Interviewer: How does a small helical binder hold a surface that mixes greasy side chains, charges and exposed loop backbone? That is the problem posed by this site on the putrescine utilization regulator from Pseudomonadota.

The target: MKKVLEGMPMTLAEFFTFDVEPQQPRVFYQAKELPNLGNDQIKLLLVGTAHERRDIAILKEHYEPGADTGPDMLTHEGQEGGVIIAGSIELTVNNETRVLGPGDSYYFDSKLPHRFRNIGQQVCEIVSASSPPTF

The starting 74-residue binder: SREAERNLRRAKRFLENLYKELREGGEPPNMDDYLRLARKYMRKFLEVASPEEAERGIREFEEILEKVARLLRQ

Predicted starting complex, target first:
């Protein structure tokens, strides 16, 4: 791995050698500190970035009205679940579809095809967890 | 491969999201996390990529990295 980087352009080599502050152990995270793995329509804010080896991934997910994970349904290893905090979300798992509102929850085997879609007019907020981590 | 494509996509997205935050409001408090995550997934990409995939992926990643670097140098 490192030997492959030695043959690369200076810009990438500088990136891999940039002095990024060493991660300090942290228990608490401010909302503004959570990096977004998603996009403007579907924000996926990652909790626990300072923990070296996460066995679970916790996300704060924000779905704008009309946001849609798409007709090519998601599938991946593991288990996932979540609780709806605000707004509503249409969740399809395999062949079952439900609209979930605040306080509702879901839990399923992530290998089952699944799709999240915000068919409402308000931002939907979800706190979700998965294991093993998807990232 | 599928794994290589996934890792490269994640690395690029973290840089793209950092670029957007820098452009909108200057240095965000989570900049180091974005850089660590981009570095992590770029390493994972290089570990599994074929030589052809690596060459293309490096060019794509460097394009975004240069855009970020320009904003940091302003």
């Amino acid at each position: 791995m490192k030997k492959v980087l030695e043959g690369m352009p200076m810009t990438l080599a500088e990136f891999f050698t940039f002095d990024v502050e060493p991660q300090q152990p942290r228990v608490f995270y401010q909302a503004k500190e959570l990096p977004n793995l998603g996009n403007d329509q579907i924000k996926l804010l990652l909790v626990g970035t300072a923990h070296e080896r996460r066995d679970i991934a916790i996300l704060k997910e924000h779905y704008e009205p009309g946001a849609d994970t798409g007709p090519d349904m998601l599938t991946h290893e593991g288990q996932e679940g979540g609780v709806i905090i605000a707004g509503s979300i249409e969740l399809t798992v395999n062949n079952e579809t439900r609209v979930l509102g605040p306080g509702d929850s879901y839990y399923f085997d992530s290998k089952l095809p699944h799709r999240f879609r915000n068919i409402g007019q308000q931002v939907c907020e979800i706190v979700s967890a998965s294991s093993p981590p998807t990232f | 491969s599928r794994e290589a494509e996934r890792n490269l996509r994640r690395a690029k997205r973290f840089l793209e999201n950092l670029y957007k935050e820098l452009r909108e409001g200057g240095e965000p408090p989570n900049m180091d996390d974005y850089l660590r995550l981009a570095r992590k997934y770029m390493r994972k990409f290089l570990e599994v990529a074929s030589p052809e995939e690596a060459e293309r992926g490096i060019r794509e990643f460097e394009e975004i990295l240069e855009k970020v670097a320009r904003l940091l140098r302003q």

Designer: It has to cover nonpolar patches while giving buried polar groups partners. All the structures here are computed, so every effect on binding is a prediction.

Interviewer: Can the D33E/R36Q mutant out-bind the starting design?

Designer: No, it is predicted to fall short. In the binder's second helix, Asp33 hydrogen-bonds to target Thr49, while Arg36 lies against target Val20 and Gln23 and bonds to the Glu21 backbone. The mutant has no reliable placement, so neither substitution can be singled out.

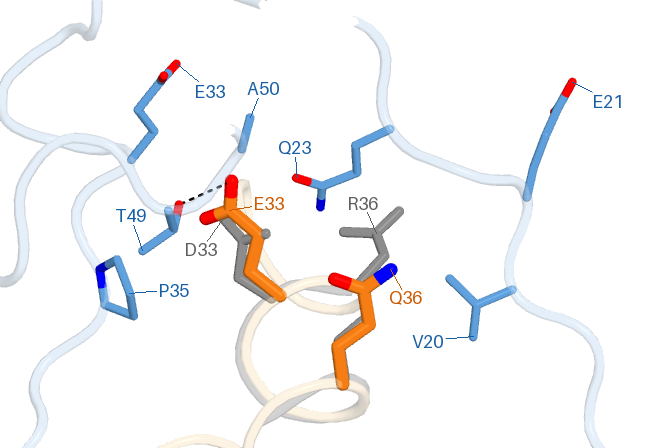
D33E/R36Q near target Val20, Glu21, Gln23 and Thr49, with old side chains gray, new ones orange and target residues blue. Dashes in these pictures mark polar contacts in a single prediction; the discussion ignores those that don't recur across predictions.

Interviewer: Tell me whether P29W/M42V affects binding.

Designer: It doesn't appear to in the model. In the binder's loop, Trp29 adds target Glu33 to proline's contact with Lys32, and Val42 keeps methionine's contact with target Phe16. Two contacts disappear elsewhere, perhaps offsetting the larger ring.

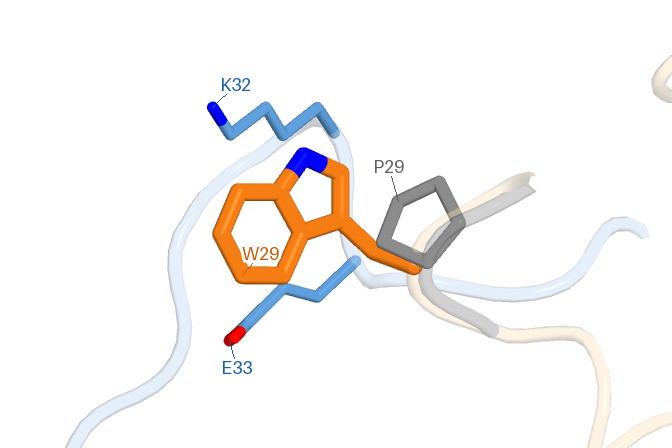
P29W beside target Lys32 and Glu33.

Interviewer: Does R13Q give the target a stronger partner?

Designer: No, an equivalent one, by prediction. Arg13, in the first helix, rests on target Leu37 and Gly38. Glutamine shifts to Gly38 and Asn39, bonding to the Gly38 backbone, so the positive charge seems dispensable. The starting design stays.

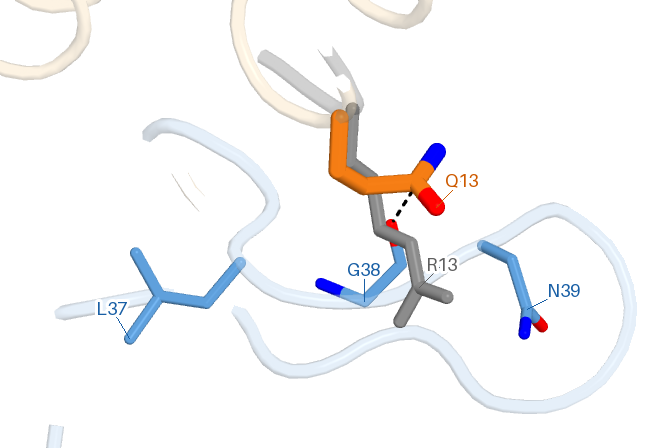
R13Q beside target Leu37, Gly38 and Asn39.

Interviewer: Does R10D/D33S disrupt association?

Designer: No, modelled association is promoted, making this the best design so far. Binder Arg10 touches target Phe135 and bonds to the Thr134 backbone, whereas Asp10 has no steady partner here. Ser33 keeps the hydrogen bond to target Thr49 and adds contact with Pro35. A small, neutral residue may sit more easily there, though the credit belongs to the pair.

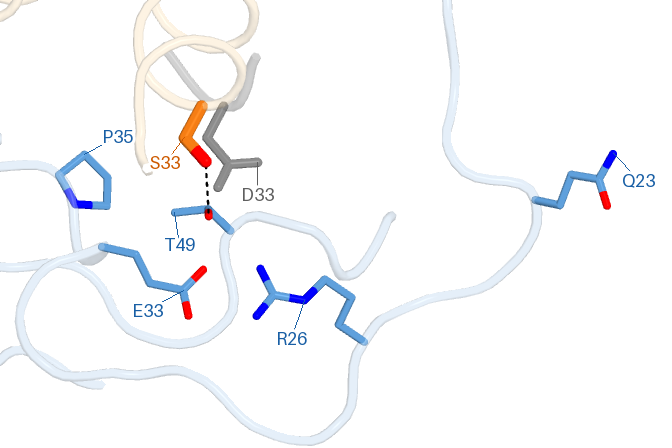
D33S with target Pro35, Thr49 and their neighbours.

Interviewer: Good or bad for binding: N17Y/M31Y?

Designer: Very bad, the prediction says. Binder Asn17 hydrogen-bonds to the backbone of target Asn36 and Gly38, while Met31 has no steady contact. The mutant finds no dependable position. Tyrosine probably cannot reproduce the small amide's bonds, but both substitutions remain suspects.

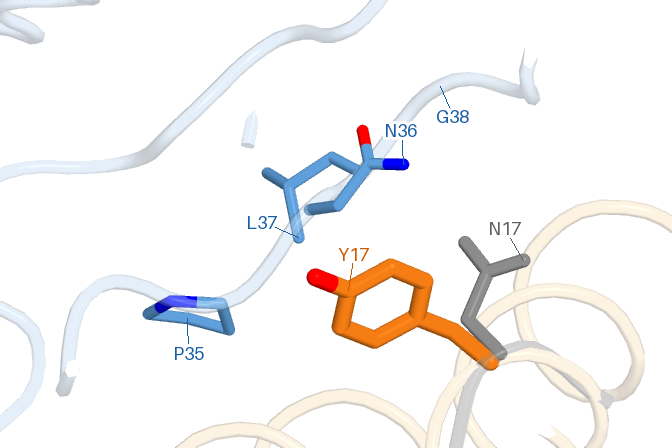
N17Y laid onto the earlier design's pose, near target Pro35, Asn36, Leu37 and Gly38.

Interviewer: Can S33A out-bind the best design so far?

Designer: Yes, it is predicted to, and it is kept. Alanine still touches target Pro35 and Thr49 but gives up serine's hydrogen bond. Since this substitution comes alone, that bond is evidently unnecessary. A methyl group may suit the spot because it sheds water more cheaply than a hydroxyl.

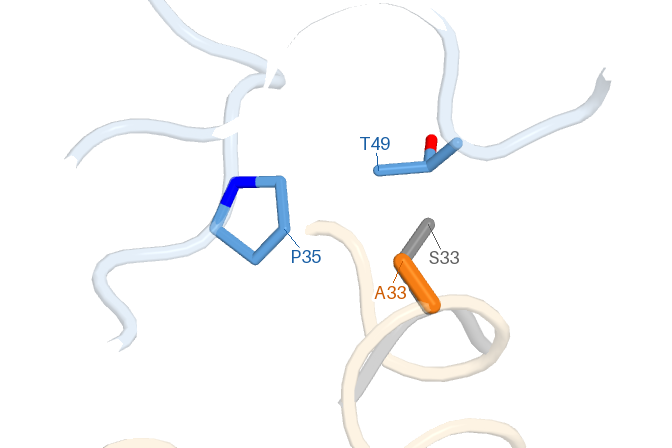
S33A against target Pro35 and Thr49.

Interviewer: Tell me whether F14Y/N17Y affects binding.

Designer: It seems to: predicted binding weakens sharply. Binder Phe14 lies against target Leu37 and Phe135, and Asn17 holds the neighbouring backbone, but the mutant cannot be placed with confidence. Both mutants carrying Tyr17 fare badly, which points toward that position without clearing Tyr14.

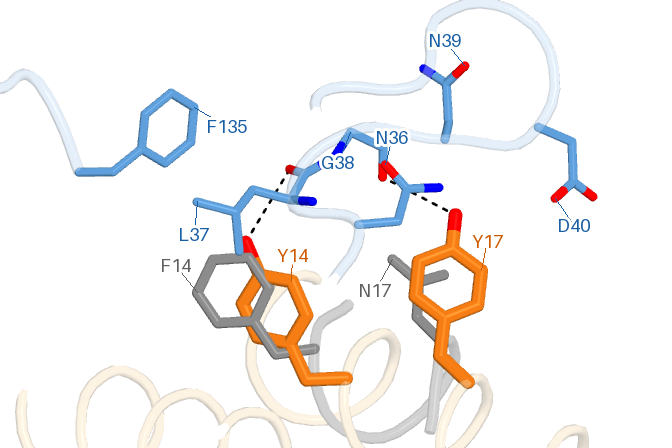
F14Y/N17Y near the target's Asn36 to Asp40 loop and Phe135.

Interviewer: Does N30P/Y41Q make a stronger partner?

Designer: Yes, a stronger one in the model, and it becomes the best design so far. In the binder's loop, Asn30 touches target Glu33 and bonds to its backbone. Proline loses the bond but touches both Glu33 and Pro35, and may stiffen the loop. Binder residue 41 only grazes target Thr134 and Phe135 either way, though it could still contribute.

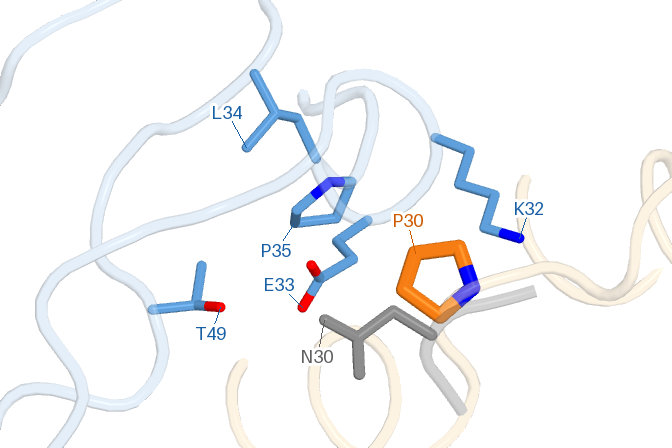
N30P near target Glu33, Leu34 and Pro35.

Interviewer: Does I58L/E62Q disrupt association?

Designer: No, computed association is unaffected. Both third-helix positions touch target Leu12 before and after, and Leu58 also reaches Phe16. These conservative substitutions appear to preserve the fit, and they are not kept.

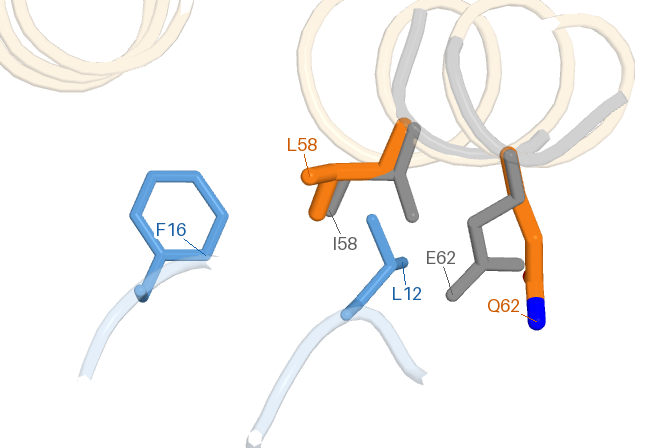
I58L/E62Q beside target Leu12 and Phe16.

Interviewer: Good or bad for binding: R36H/Q41L?

Designer: Bad, by prediction. Binder Arg36 rests on target Gln23, whereas histidine only brushes Asp19, Glu21 and Thr49. Leu41 makes fuller contact with target Phe135 than glutamine does, yet the pair loses, possibly for want of arginine's reach.

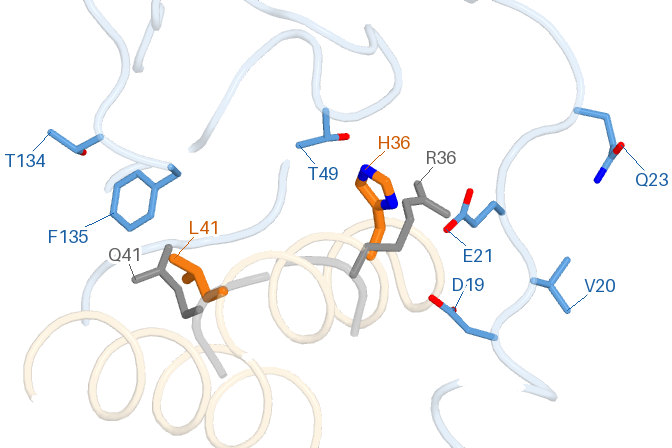
R36H/Q41L near target Asp19, Glu21, Gln23, Thr49 and Phe135.

Interviewer: Can L35F out-bind the best design so far?

Designer: No, the prediction is a tie. At this second-helix position, leucine and phenylalanine both touch target Met1 and Phe15. The ring finds no new partner, so leucine seems sufficient and stays.

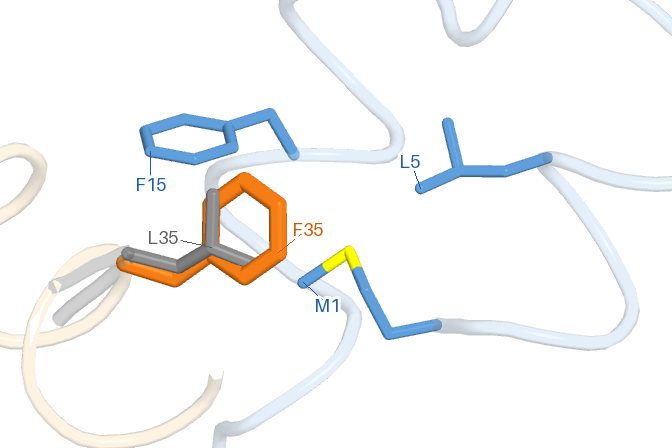
L35F near target Met1, Leu5 and Phe15.

Interviewer: Tell me whether Y34M/R36Q affects binding.

Designer: It seems to: modelled binding weakens greatly. Binder Tyr34 lies on target Pro35 and hydrogen-bonds to the Asn36 backbone. Methionine keeps the nonpolar contact but has no hydroxyl for the bond. Binder Gln36 also loses arginine's contact with target Gln23 and merely skims Met1. Either loss could matter.

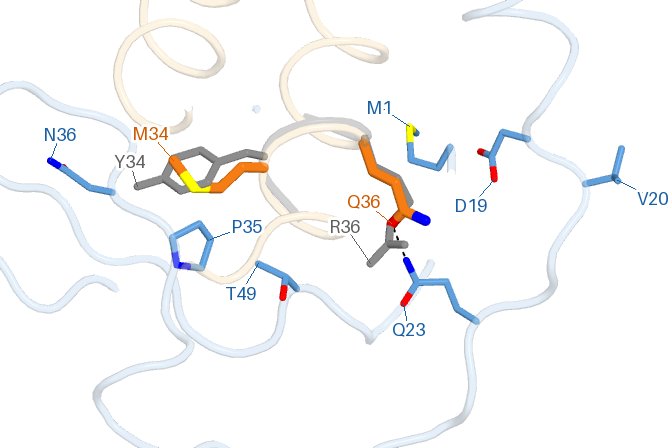
Y34M/R36Q near target Met1, Gln23, Pro35 and Asn36.

Interviewer: Does P30R/A33V give the target a stronger partner?

Designer: No, a far weaker one is predicted. Binder Arg30 keeps proline's contact with target Glu33 but leaves Pro35, as does binder Leu37. Val33 touches target Pro35 and Thr49 just as alanine does. Its branched side chain may crowd the spot, or the loop may miss its proline.

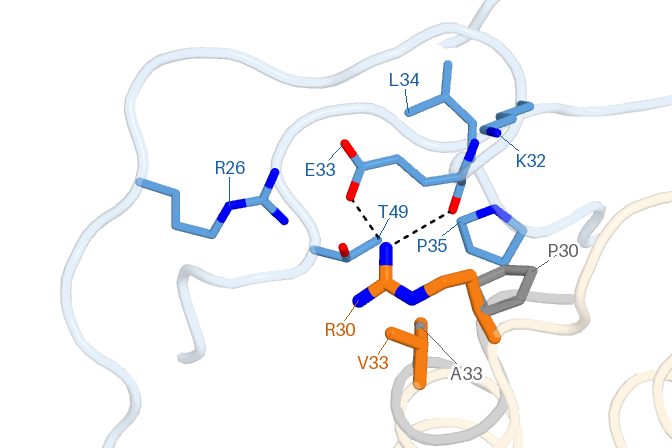
P30R/A33V near target Glu33, Pro35 and Thr49.

Interviewer: Does F14L/L65F disrupt association?

Designer: No, association is predicted to improve, and both substitutions are kept. Binder Leu14 touches target Leu37 and Phe135, where phenylalanine in the preceding design reaches only Leu37. In the third helix, Leu65 touches target Met10 and Phe15, while Phe65 spans Met8, Thr11, Leu12 and Phe15. Binder Leu37 and Gln41 also settle against Phe135. Better coverage of both greasy patches is a plausible reason, though the two effects cannot be separated.

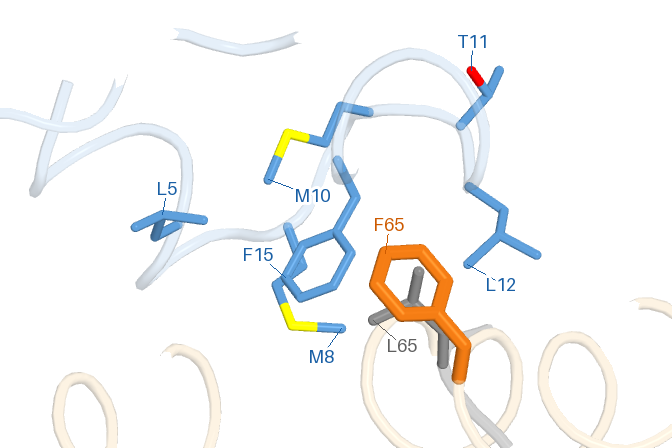
L65F among target Met8, Thr11, Leu12 and Phe15.

Interviewer: Good or bad for binding: D32E/L35F?

Designer: Neither, in the model. Binder Asp32 hardly reaches target Leu5 and Gln23, and the longer glutamate hydrogen-bonds to Gln23. But Phe35 retains only Phe15 of leucine's target partners, losing Leu5 and Met8. The gain and losses may cancel, and the pair is left behind.

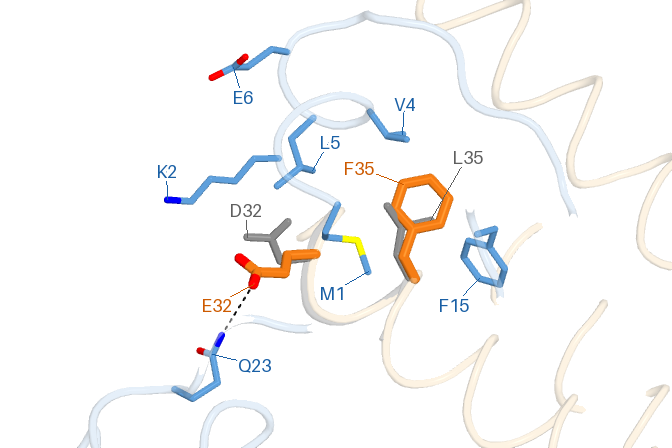
D32E/L35F near target Leu5, Phe15 and Gln23.

Interviewer: Can Y34H/L72I out-bind the best design so far?

Designer: No, it is predicted to fall far short. Binder His34 stays on target Pro35 but loses tyrosine's bond to the Asn36 backbone, probably being too short. In the third helix, Ile72 touches target Gly7 instead of leucine's Met8. Both replacements of Tyr34 lose the same bond and fare badly, which is suggestive, although neither comes alone.

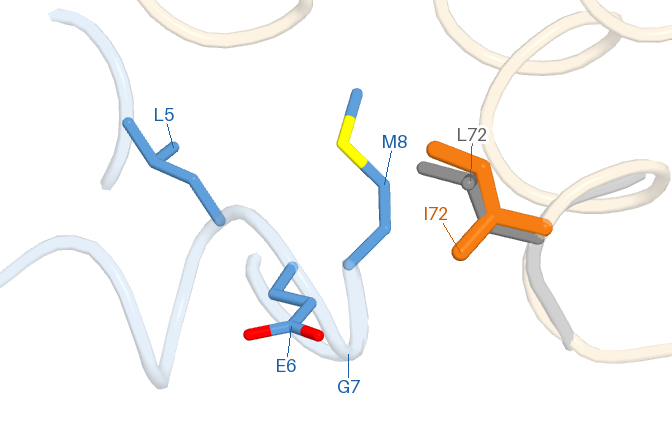
L72I near target Gly7 and Met8.

Interviewer: Which design comes out best overall?

Designer: The one carrying R10D/F14L/N30P/D33A/Y41Q/L65F. It is predicted to bind far better than the start, with a confidently modelled interface.

Its sequence: SREAERNLRDAKRLLENLYKELREGGEPPPMDAYLRLARKQMRKFLEVASPEEAERGIREFEEIFEKVARLLRQ

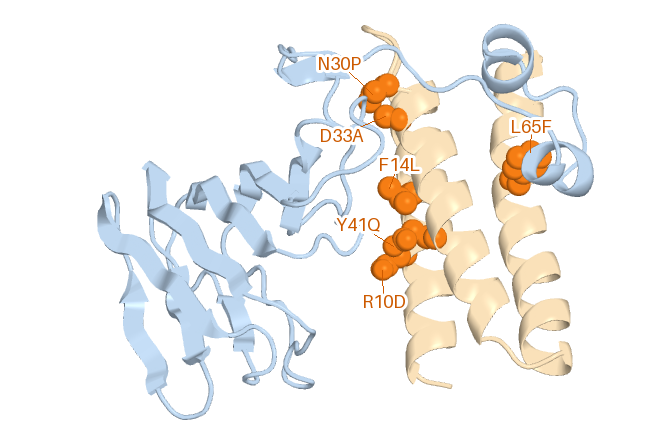
The final complex, with the target pale blue, the binder pale orange and side chains that differ from the start as orange spheres.

Interviewer: So what does this target want from a binder?

Designer: The predictions favor nonpolar cover for two patches. Binder Leu35, Met42, Phe61, Phe65 and Leu72 cover the region around target Met8, Leu12, Phe15 and Phe16, while binder Leu14 and Leu37 meet target Phe135. They also favor side chains that can hydrogen-bond to the target's loop backbone: binder Asn17 to Asn36 and Gly38, and binder Tyr34 to Asn36. Against target Pro35 they favor compact residues, alanine at binder position 33 and proline at 30, with a long arginine at 36 reaching target Val20 and Gln23.

They discourage tyrosine at 17, anything bulky at 33, and replacing Tyr34 or Arg36, though those warnings all rest on paired substitutions. Larger rings at binder positions 29 and 35 bring no predicted gain, and an extra hydrogen bond does not reliably help.